A phenylalanine lies on a strand near the end of the target's chain, offering a flat, nonpolar ring in a protein rich in acidic side chains. The target is a nuclear transport factor 2 family protein from Mycobacteriales, possibly a single domain of it, and the binder is a nanobody.

Target: MTSTDSPRVAVARAYLESLISHEPSAVRLTADAMRFENGERLGSSGPEILESLATGEQYKPLREIRDLRWHEWDSNVVARYLLDLETPEAVIATIRITEHFLIPDDAIAAITVVFEPFDGSGD

Starting nanobody: QVQLQESGGGLVEAGGSLRLSCLGSGLISSLLSTGWFRQAPGKEREFVASIETGSGRKNYADSVKGRFTISRDNAKNTVYLQMSSLKPEDTAVYYCAGLLRITEWVWGQGTQVTVSS

Co-folded model of the target and the binder:
Amino acid sequence: MTSTDSPRVAVARAYLESLISHEPSAVRLTADAMRFENGERLGSSGPEILESLATGEQYKPLREIRDLRWHEWDSNVVARYLLDLETPEAVIATIRITEHFLIPDDAIAAITVVFEPFDGSGD
Amino acid sequence: QVQLQESGGGLVEAGGSLRLSCLGSGLISSLLSTGWFRQAPGKEREFVASIETGSGRKNYADSVKGRFTISRDNAKNTVYLQMSSLKPEDTAVYYCAGLLRITEWVWGQGTQVTVSS
Repeated sequence: MTSTDSPRVAVARAYLESLISHEPSAVRLTADAMRFENGERLGSSGPEILESLATGEQYKPLREIRDLRWHEWDSNVVARYLLDLETPEAVIATIRITEHFLIPDDAIAAITVVFEPFDGSGD
Repeated sequence: QVQLQESGGGLVEAGGSLRLSCLGSGLISSLLSTGWFRQAPGKEREFVASIETGSGRKNYADSVKGRFTISRDNAKNTVYLQMSSLKPEDTAVYYCAGLLRITEWVWGQGTQVTVSS
């Protein structure tokens, strides 16, 4: 257990952990939370986003978050990390993620994800 | 949006070779990864091979390592699967697939590969 996270980082970390665990009970989202990937809206409510974390088929191949780093200022939390997608036999892709969380108080109001192919260069 | 079309499937004797092609209608370089999956009758779709767009890293299922080779030709907007030392258990519909974003795949319509003993 790490207790060194700020309160907002802890809220964002709970979201990231649920991507792998598919157990979103600790995830706090506002009722009108929004989610975007590369500029496209993909989620338009907290309940909708929570349901996708728990049961979404798209999250099942996610295996591991690596090289996670945080930046925080005011109500903003940014995570940068590598995400492995895999089958039981092999990693099938590694993706570099930059993910912004807007946390005005104690729950996530907006998530913006930008991802790009990982080029294999050092971290 | 990228659309994917497979070709090169067919009937081949055990021990033989085939090359499958996956042609994109939009740039395959806009995908995070491109690869091949297969589905035999009555079985779930399974991963075969992939090539990552940025790194060029090639990934293979254990069942095909040493026998199949994935490659990419950006000038032809095409990804290839060279299959060698084919076995009857390789019989399946082979699908080209591309990772558009973390949670979204685009799929081709599939090409049948049948390996006779």

That phenylalanine is target F115. Numbering runs sequentially along each chain, without an antibody scheme. Every structure and binding effect here is computed, and none is measured. Each mutant is built on and compared with the best design so far, called the incumbent.

## Mutant 1

Q: The starting nanobody has no reliable pose, so no contacts can be assigned. What does G54V in its CDR2 do?

A: The replacement is predicted to be neutral. The pose stays uncertain, and the incumbent remains.

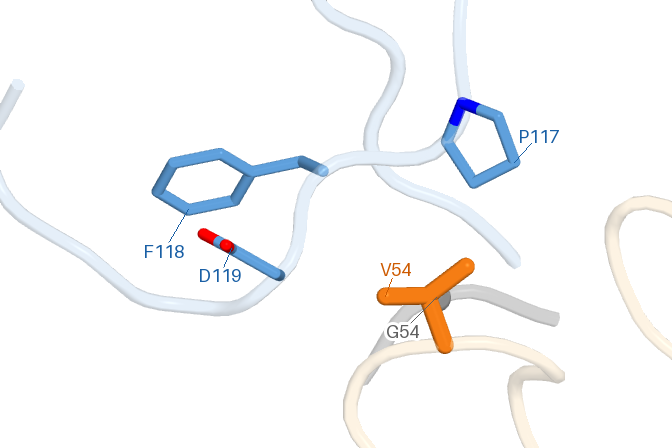
G54V near target P117, F118 and D119, with the old side chain gray, the new one orange and target residues blue. Dashes in these pictures mark polar contacts in a single prediction; only those that persist from model to model count as bonds in the text.

## Mutant 2

Q: How does N59Y/L99F fare, placing aromatic rings in CDR2 and CDR3 of the same unsettled binder?

A: The pair is predicted to be deleterious and is dropped. No dependable pose emerges to explain why.

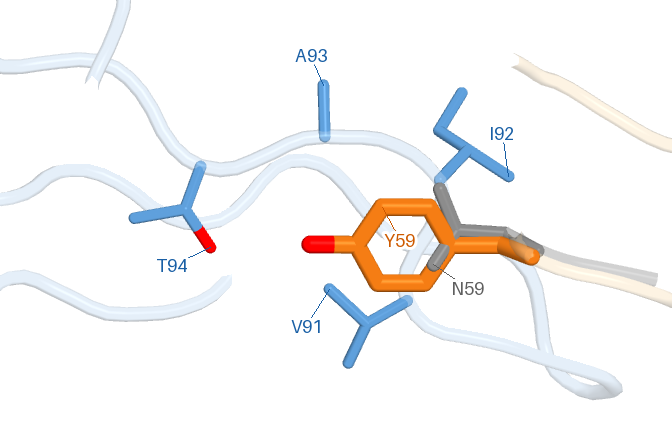
N59Y near target V91, I92, A93 and T94.

## Mutant 3

Q: What about L99F alone?

A: It too is predicted to be deleterious. Here the phenylalanine is a setback in itself, though there are no trustworthy contacts to interpret.

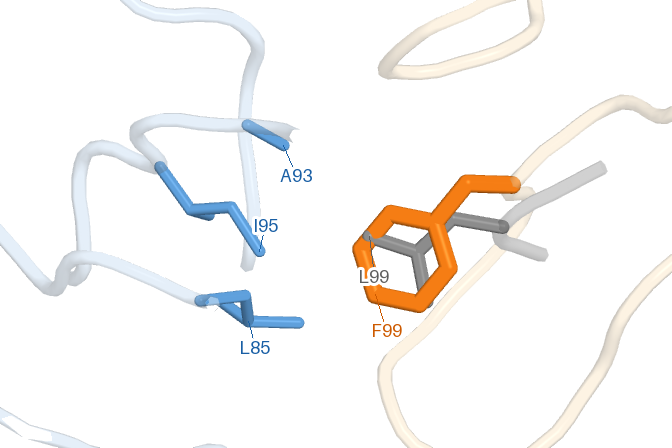
L99F near target L85, A93 and I95.

## Mutant 4

Q: T103S removes a methyl group from CDR3 and keeps the hydroxyl. Does that matter?

A: The predicted effect is neutral. The binder is still unplaced, and the starting design stays.

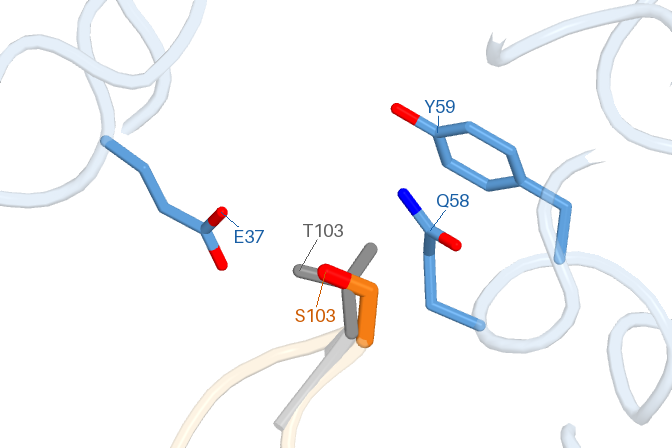
T103S near target E37, Q58 and Y59.

## Mutant 5

Q: S33F/G54V/I102H alters CDR1, CDR2 and CDR3 together. What follows?

A: The combination is predicted to be beneficial and becomes the incumbent. A credible pose appears: binder F33 rests on target I92 and A93, V54 on target P117 and D119, and H102 on target E37. Added nonpolar surface plausibly helps seat the loops, but no single replacement can take the credit.

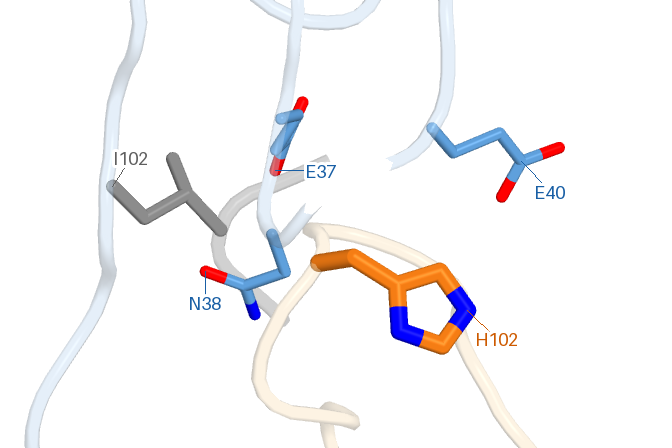
I102H near target E37, N38 and E40, with the old binder laid onto the new pose.

## Mutant 6

Q: Binder L32 lies against target I95, E116 and P117, and R57 hydrogen-bonds to target T94. Binder T103 touches target F115 and bonds through its backbone to target E37. What does L32V/R57T/T103E do?

A: This mutant is predicted to be deleterious and is discarded. The pose becomes uncertain. Shorter side chains at 32 and 57 may fall short, and the new glutamate may repel target E37.

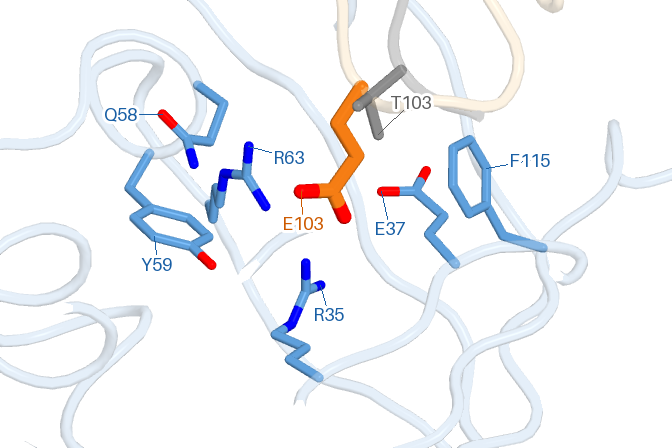
T103E near target R35, E37, Q58, Y59 and F115.

## Mutant 7

Q: Binder L99 only grazes target L85 and I95, while T103 meets target E37 and F115. How does L99F/T103S fare now?

A: It is predicted to be strongly beneficial and takes over as incumbent. Binder F99 packs against target L85, I95 and F115. S103 keeps the backbone bond, adds a side-chain hydrogen bond to target E37 and touches target L42. Elsewhere, binder F33 gains target L85 and I95, E52 bonds to the backbone of target T94, and H102 leaves target E37.

The ring probably fills a hydrophobic patch that leucine scarcely reached. Neither replacement helped the starting design, so their value seems to depend on the earlier changes or on each other.

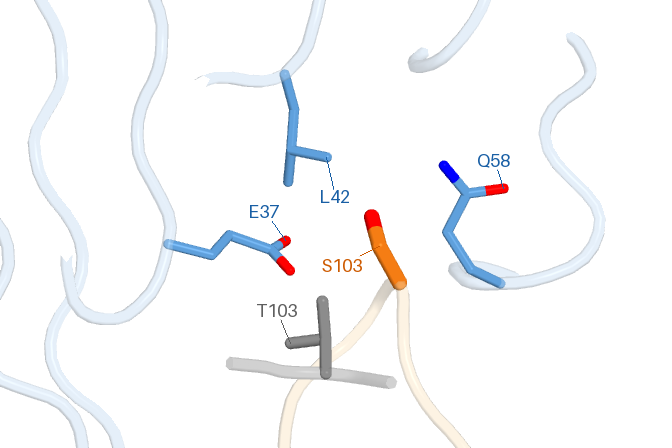
T103S near target E37, L42 and Q58, with the old binder laid onto the new pose.

## Mutant 8

Q: Binder E52 contacts target A93 and T94, and L100 brushes target N38 and F115. Binder R101 lies on target F115 and forms salt bridges with target E37 and E40. What comes of E52L/L100Y/R101S?

A: A strongly deleterious effect is predicted, so the incumbent stays. No reliable pose survives. Leucine cannot make glutamate's hydrogen bond and serine cannot replace arginine's charge, though the tyrosine may also contribute.

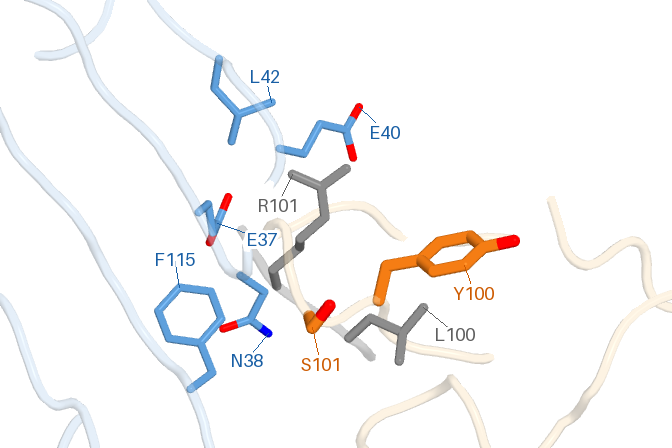
R101S and L100Y near target E37, N38, E40, L42 and F115.

## Mutant 9

Q: Binder L32 covers target I95 and F115 through P117. Binder S50 bonds to the backbone of target I92, while S55 pairs backbone to backbone with target F118 and touches target D119. How does the chemically conservative L32I/S50A/S55T fare?

A: It is predicted to be strongly deleterious and is dropped. The pose is lost. Alanine lacks the bonding hydroxyl, and isoleucine and threonine branch close to the backbone, where room may be scarce.

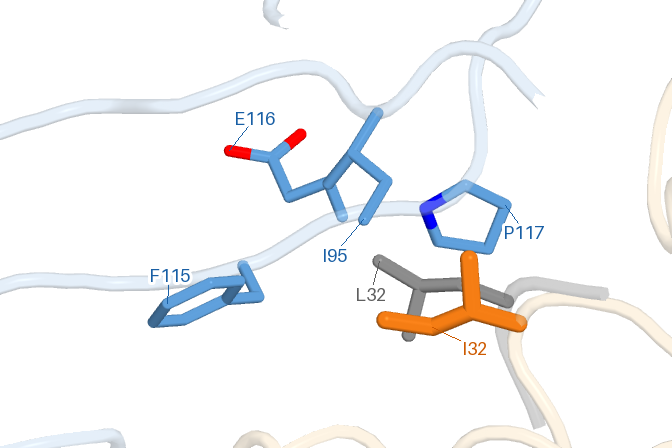
L32I near target I95, F115, E116 and P117.

## Mutant 10

Q: Binder L32 and F99 share target I95 and F115, and R101 pairs with target E37 and E40. What happens with L32F/F99Y/R101F?

A: The prediction is strongly deleterious, leaving the incumbent in place. Binder F32 and F33 lose target I95, and Y99 loses target F115. F101 only skims the surface, while H102 shifts from target Q58 and Y59 to E40. Lost salt bridges and disturbed packing are both plausible causes.

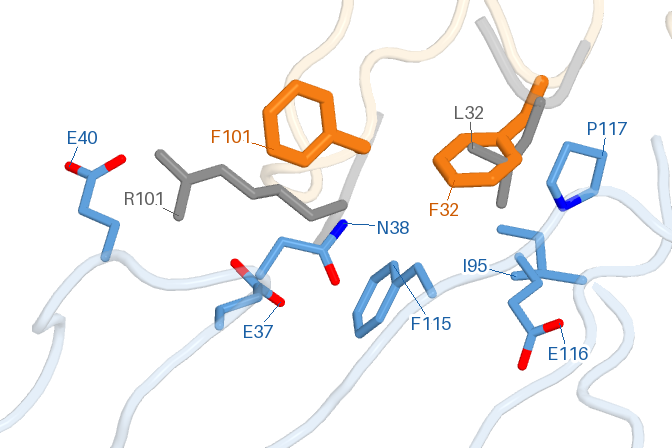
L32F and R101F near target E37, E40, I95, F115 and P117.

## Mutant 11

Q: Binder F99 sits on the hydrophobic patch, and H102 against target Q58, Y59, L62 and F115. What does F99T/H102Y bring?

A: This pair is predicted to be strongly deleterious and is set aside. Binder Y102 adds target E37 and L83, but T99 makes no lasting contact and F33 loses target I95. Threonine is probably too small for the patch; the tyrosine's own effect is unresolved.

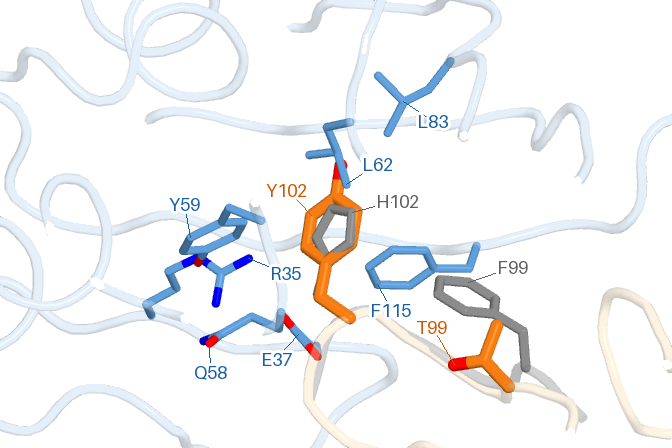
H102Y and F99T near target E37, Q58, Y59, L62, L83 and F115.

## Mutant 12

Q: Binder N59 touches target V91 and I92 and hydrogen-bonds to the latter's backbone. What does N59Y do by itself?

A: The replacement is predicted to be beneficial and is carried forward. Binder Y59 gives up that bond but spreads across target V91, I92 and A93. Binder R57 loses its bond to target T94, while framework F47 gains target T87 and E46 approaches the like-charged target E89. Broader coverage of a nonpolar strand apparently outweighs the costs.

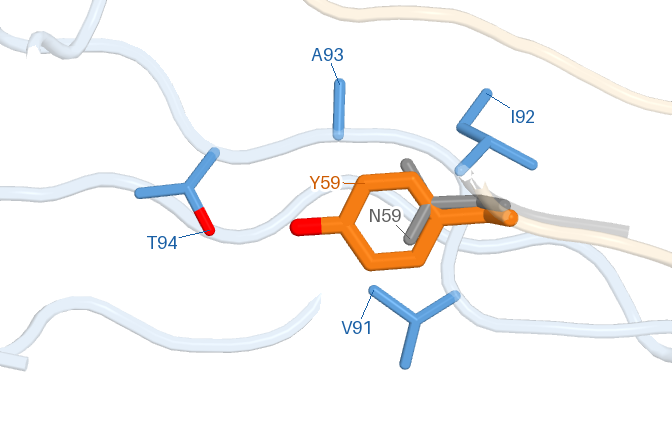
N59Y near target V91, I92, A93 and T94.

## Mutant 13

Q: Binder E52 bonds to target T94, V54 touches target P117 and D119, and Y59 covers target V91 through A93. What results from E52D/V54M/Y59F?

A: The mutant is predicted to be strongly deleterious and is not kept. Its pose is unreliable. Aspartate may be too short to reach the target backbone, but the longer methionine or the missing hydroxyl could matter too.

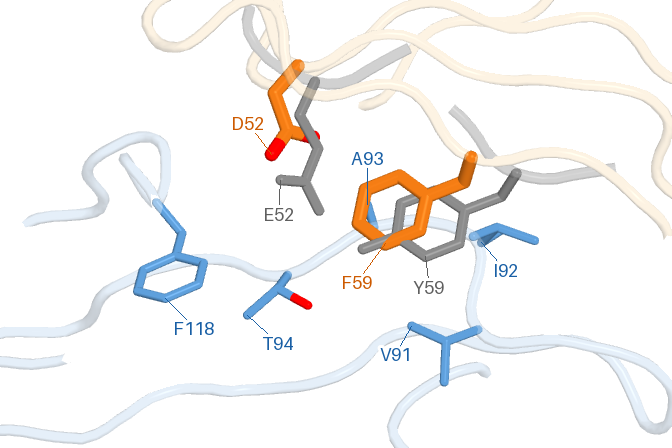
Y59F and E52D near target V91, I92, A93, T94 and F118.

## Mutant 14

Q: Binder S103 hydrogen-bonds to target E37 and touches target L42. How does S103Y compare?

A: It is predicted to be strongly deleterious, and serine stays. Binder Y103 trades those contacts for target Q58, and F99 loses target I95 and F115. The bulky ring seems to push CDR3 out of position.

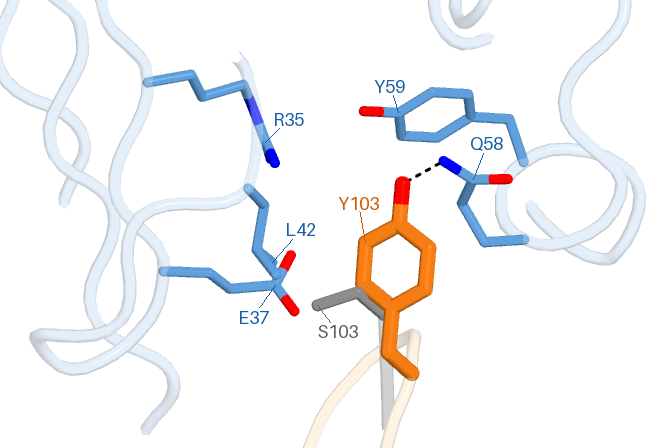
S103Y near target R35, E37, L42, Q58 and Y59.

## Mutant 15

Q: Binder V54 rests on target P117 and D119. What does the extra carbon of V54I do?

A: The change is predicted to be neutral, so valine is retained. Isoleucine touches the same residues, suggesting that the added carbon finds little to cover.

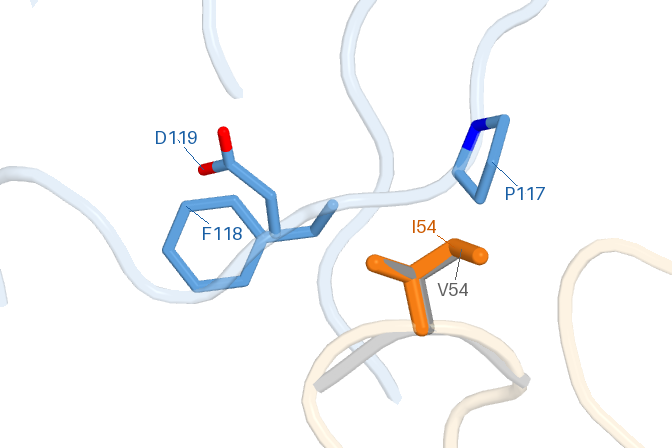
V54I near target P117, F118 and D119.

## Mutant 16

Q: Binder L100 makes only glancing contact with target N38 and F115. What is the effect of L100F?

A: A strongly deleterious result is predicted, and leucine remains. Binder F100 finds no steady partner, while F33, E46 and F47 lose contacts. The leucine's slight contacts do not explain so large an effect; it may support the loop's shape.

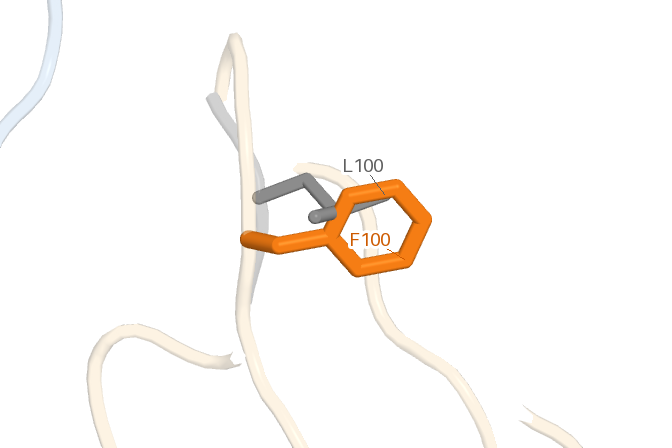
L100F, with no target residue close enough to be drawn.

## Mutant 17

Q: Binder S55 pairs with the backbone of target F118. Binder R57 touches that residue and forms a salt bridge with target D123, as R101 does with target E37 and E40. How does S55I/R57Q/R101A fare?

A: It is predicted to be strongly deleterious and is discarded. The pose is lost, plausibly because positive charges facing acidic residues are removed, though isoleucine may also disturb the backbone pairing.

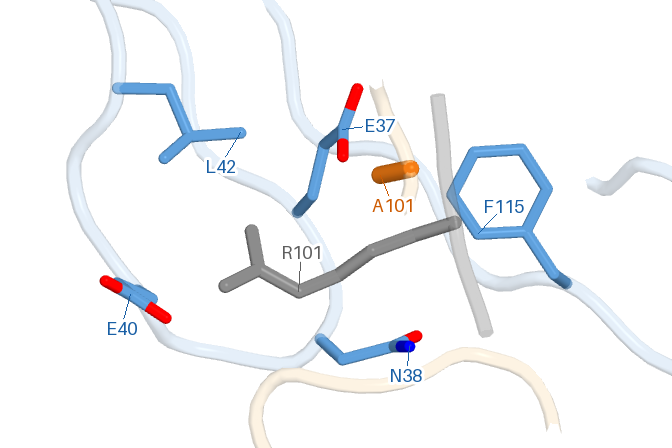
R101A near target E37, N38, E40, L42 and F115.

## What this target wants

The best design is mutant 12, which carries S33F/G54V/N59Y/L99F/I102H/T103S. It has a confidently modelled interface and is predicted to bind far better than the start.

Final nanobody: QVQLQESGGGLVEAGGSLRLSCLGSGLISSLLFTGWFRQAPGKEREFVASIETVSGRKYYADSVKGRFTISRDNAKNTVYLQMSSLKPEDTAVYYCAGFLRHSEWVWGQGTQVTVSS

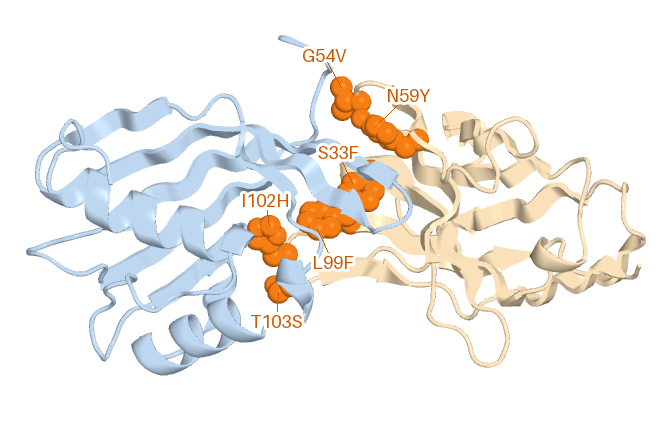
The final complex, with the target pale blue, the binder pale orange and side chains that differ from the start as orange spheres.

The predictions favor a hydrophobic center, with binder L32, F33 and F99 covering target L85, I95 and F115 between them. They also favor tyrosine at binder 59 over target V91 through A93, and valine or isoleucine at binder 54 against target P117.

Around that center, the favored design matches polar groups. Binder R101 faces target E37 and E40, R57 faces target D123, and a small serine at 103 bonds to target E37. Binder S50, E52 and S55 engage the target's backbone, while H102 lies against target Q58, Y59 and L62. Support for most of these comes from combined replacements, so their individual importance is uncertain.

The clearest things to avoid are tyrosine at binder 103 and phenylalanine at binder 100. The predictions also disfavor mutants that remove the arginines, shrink F99 or disturb the backbone hydrogen bonds. Context matters as well: a replacement that fails in an unsettled binder can belong to a favored design once the pose is established.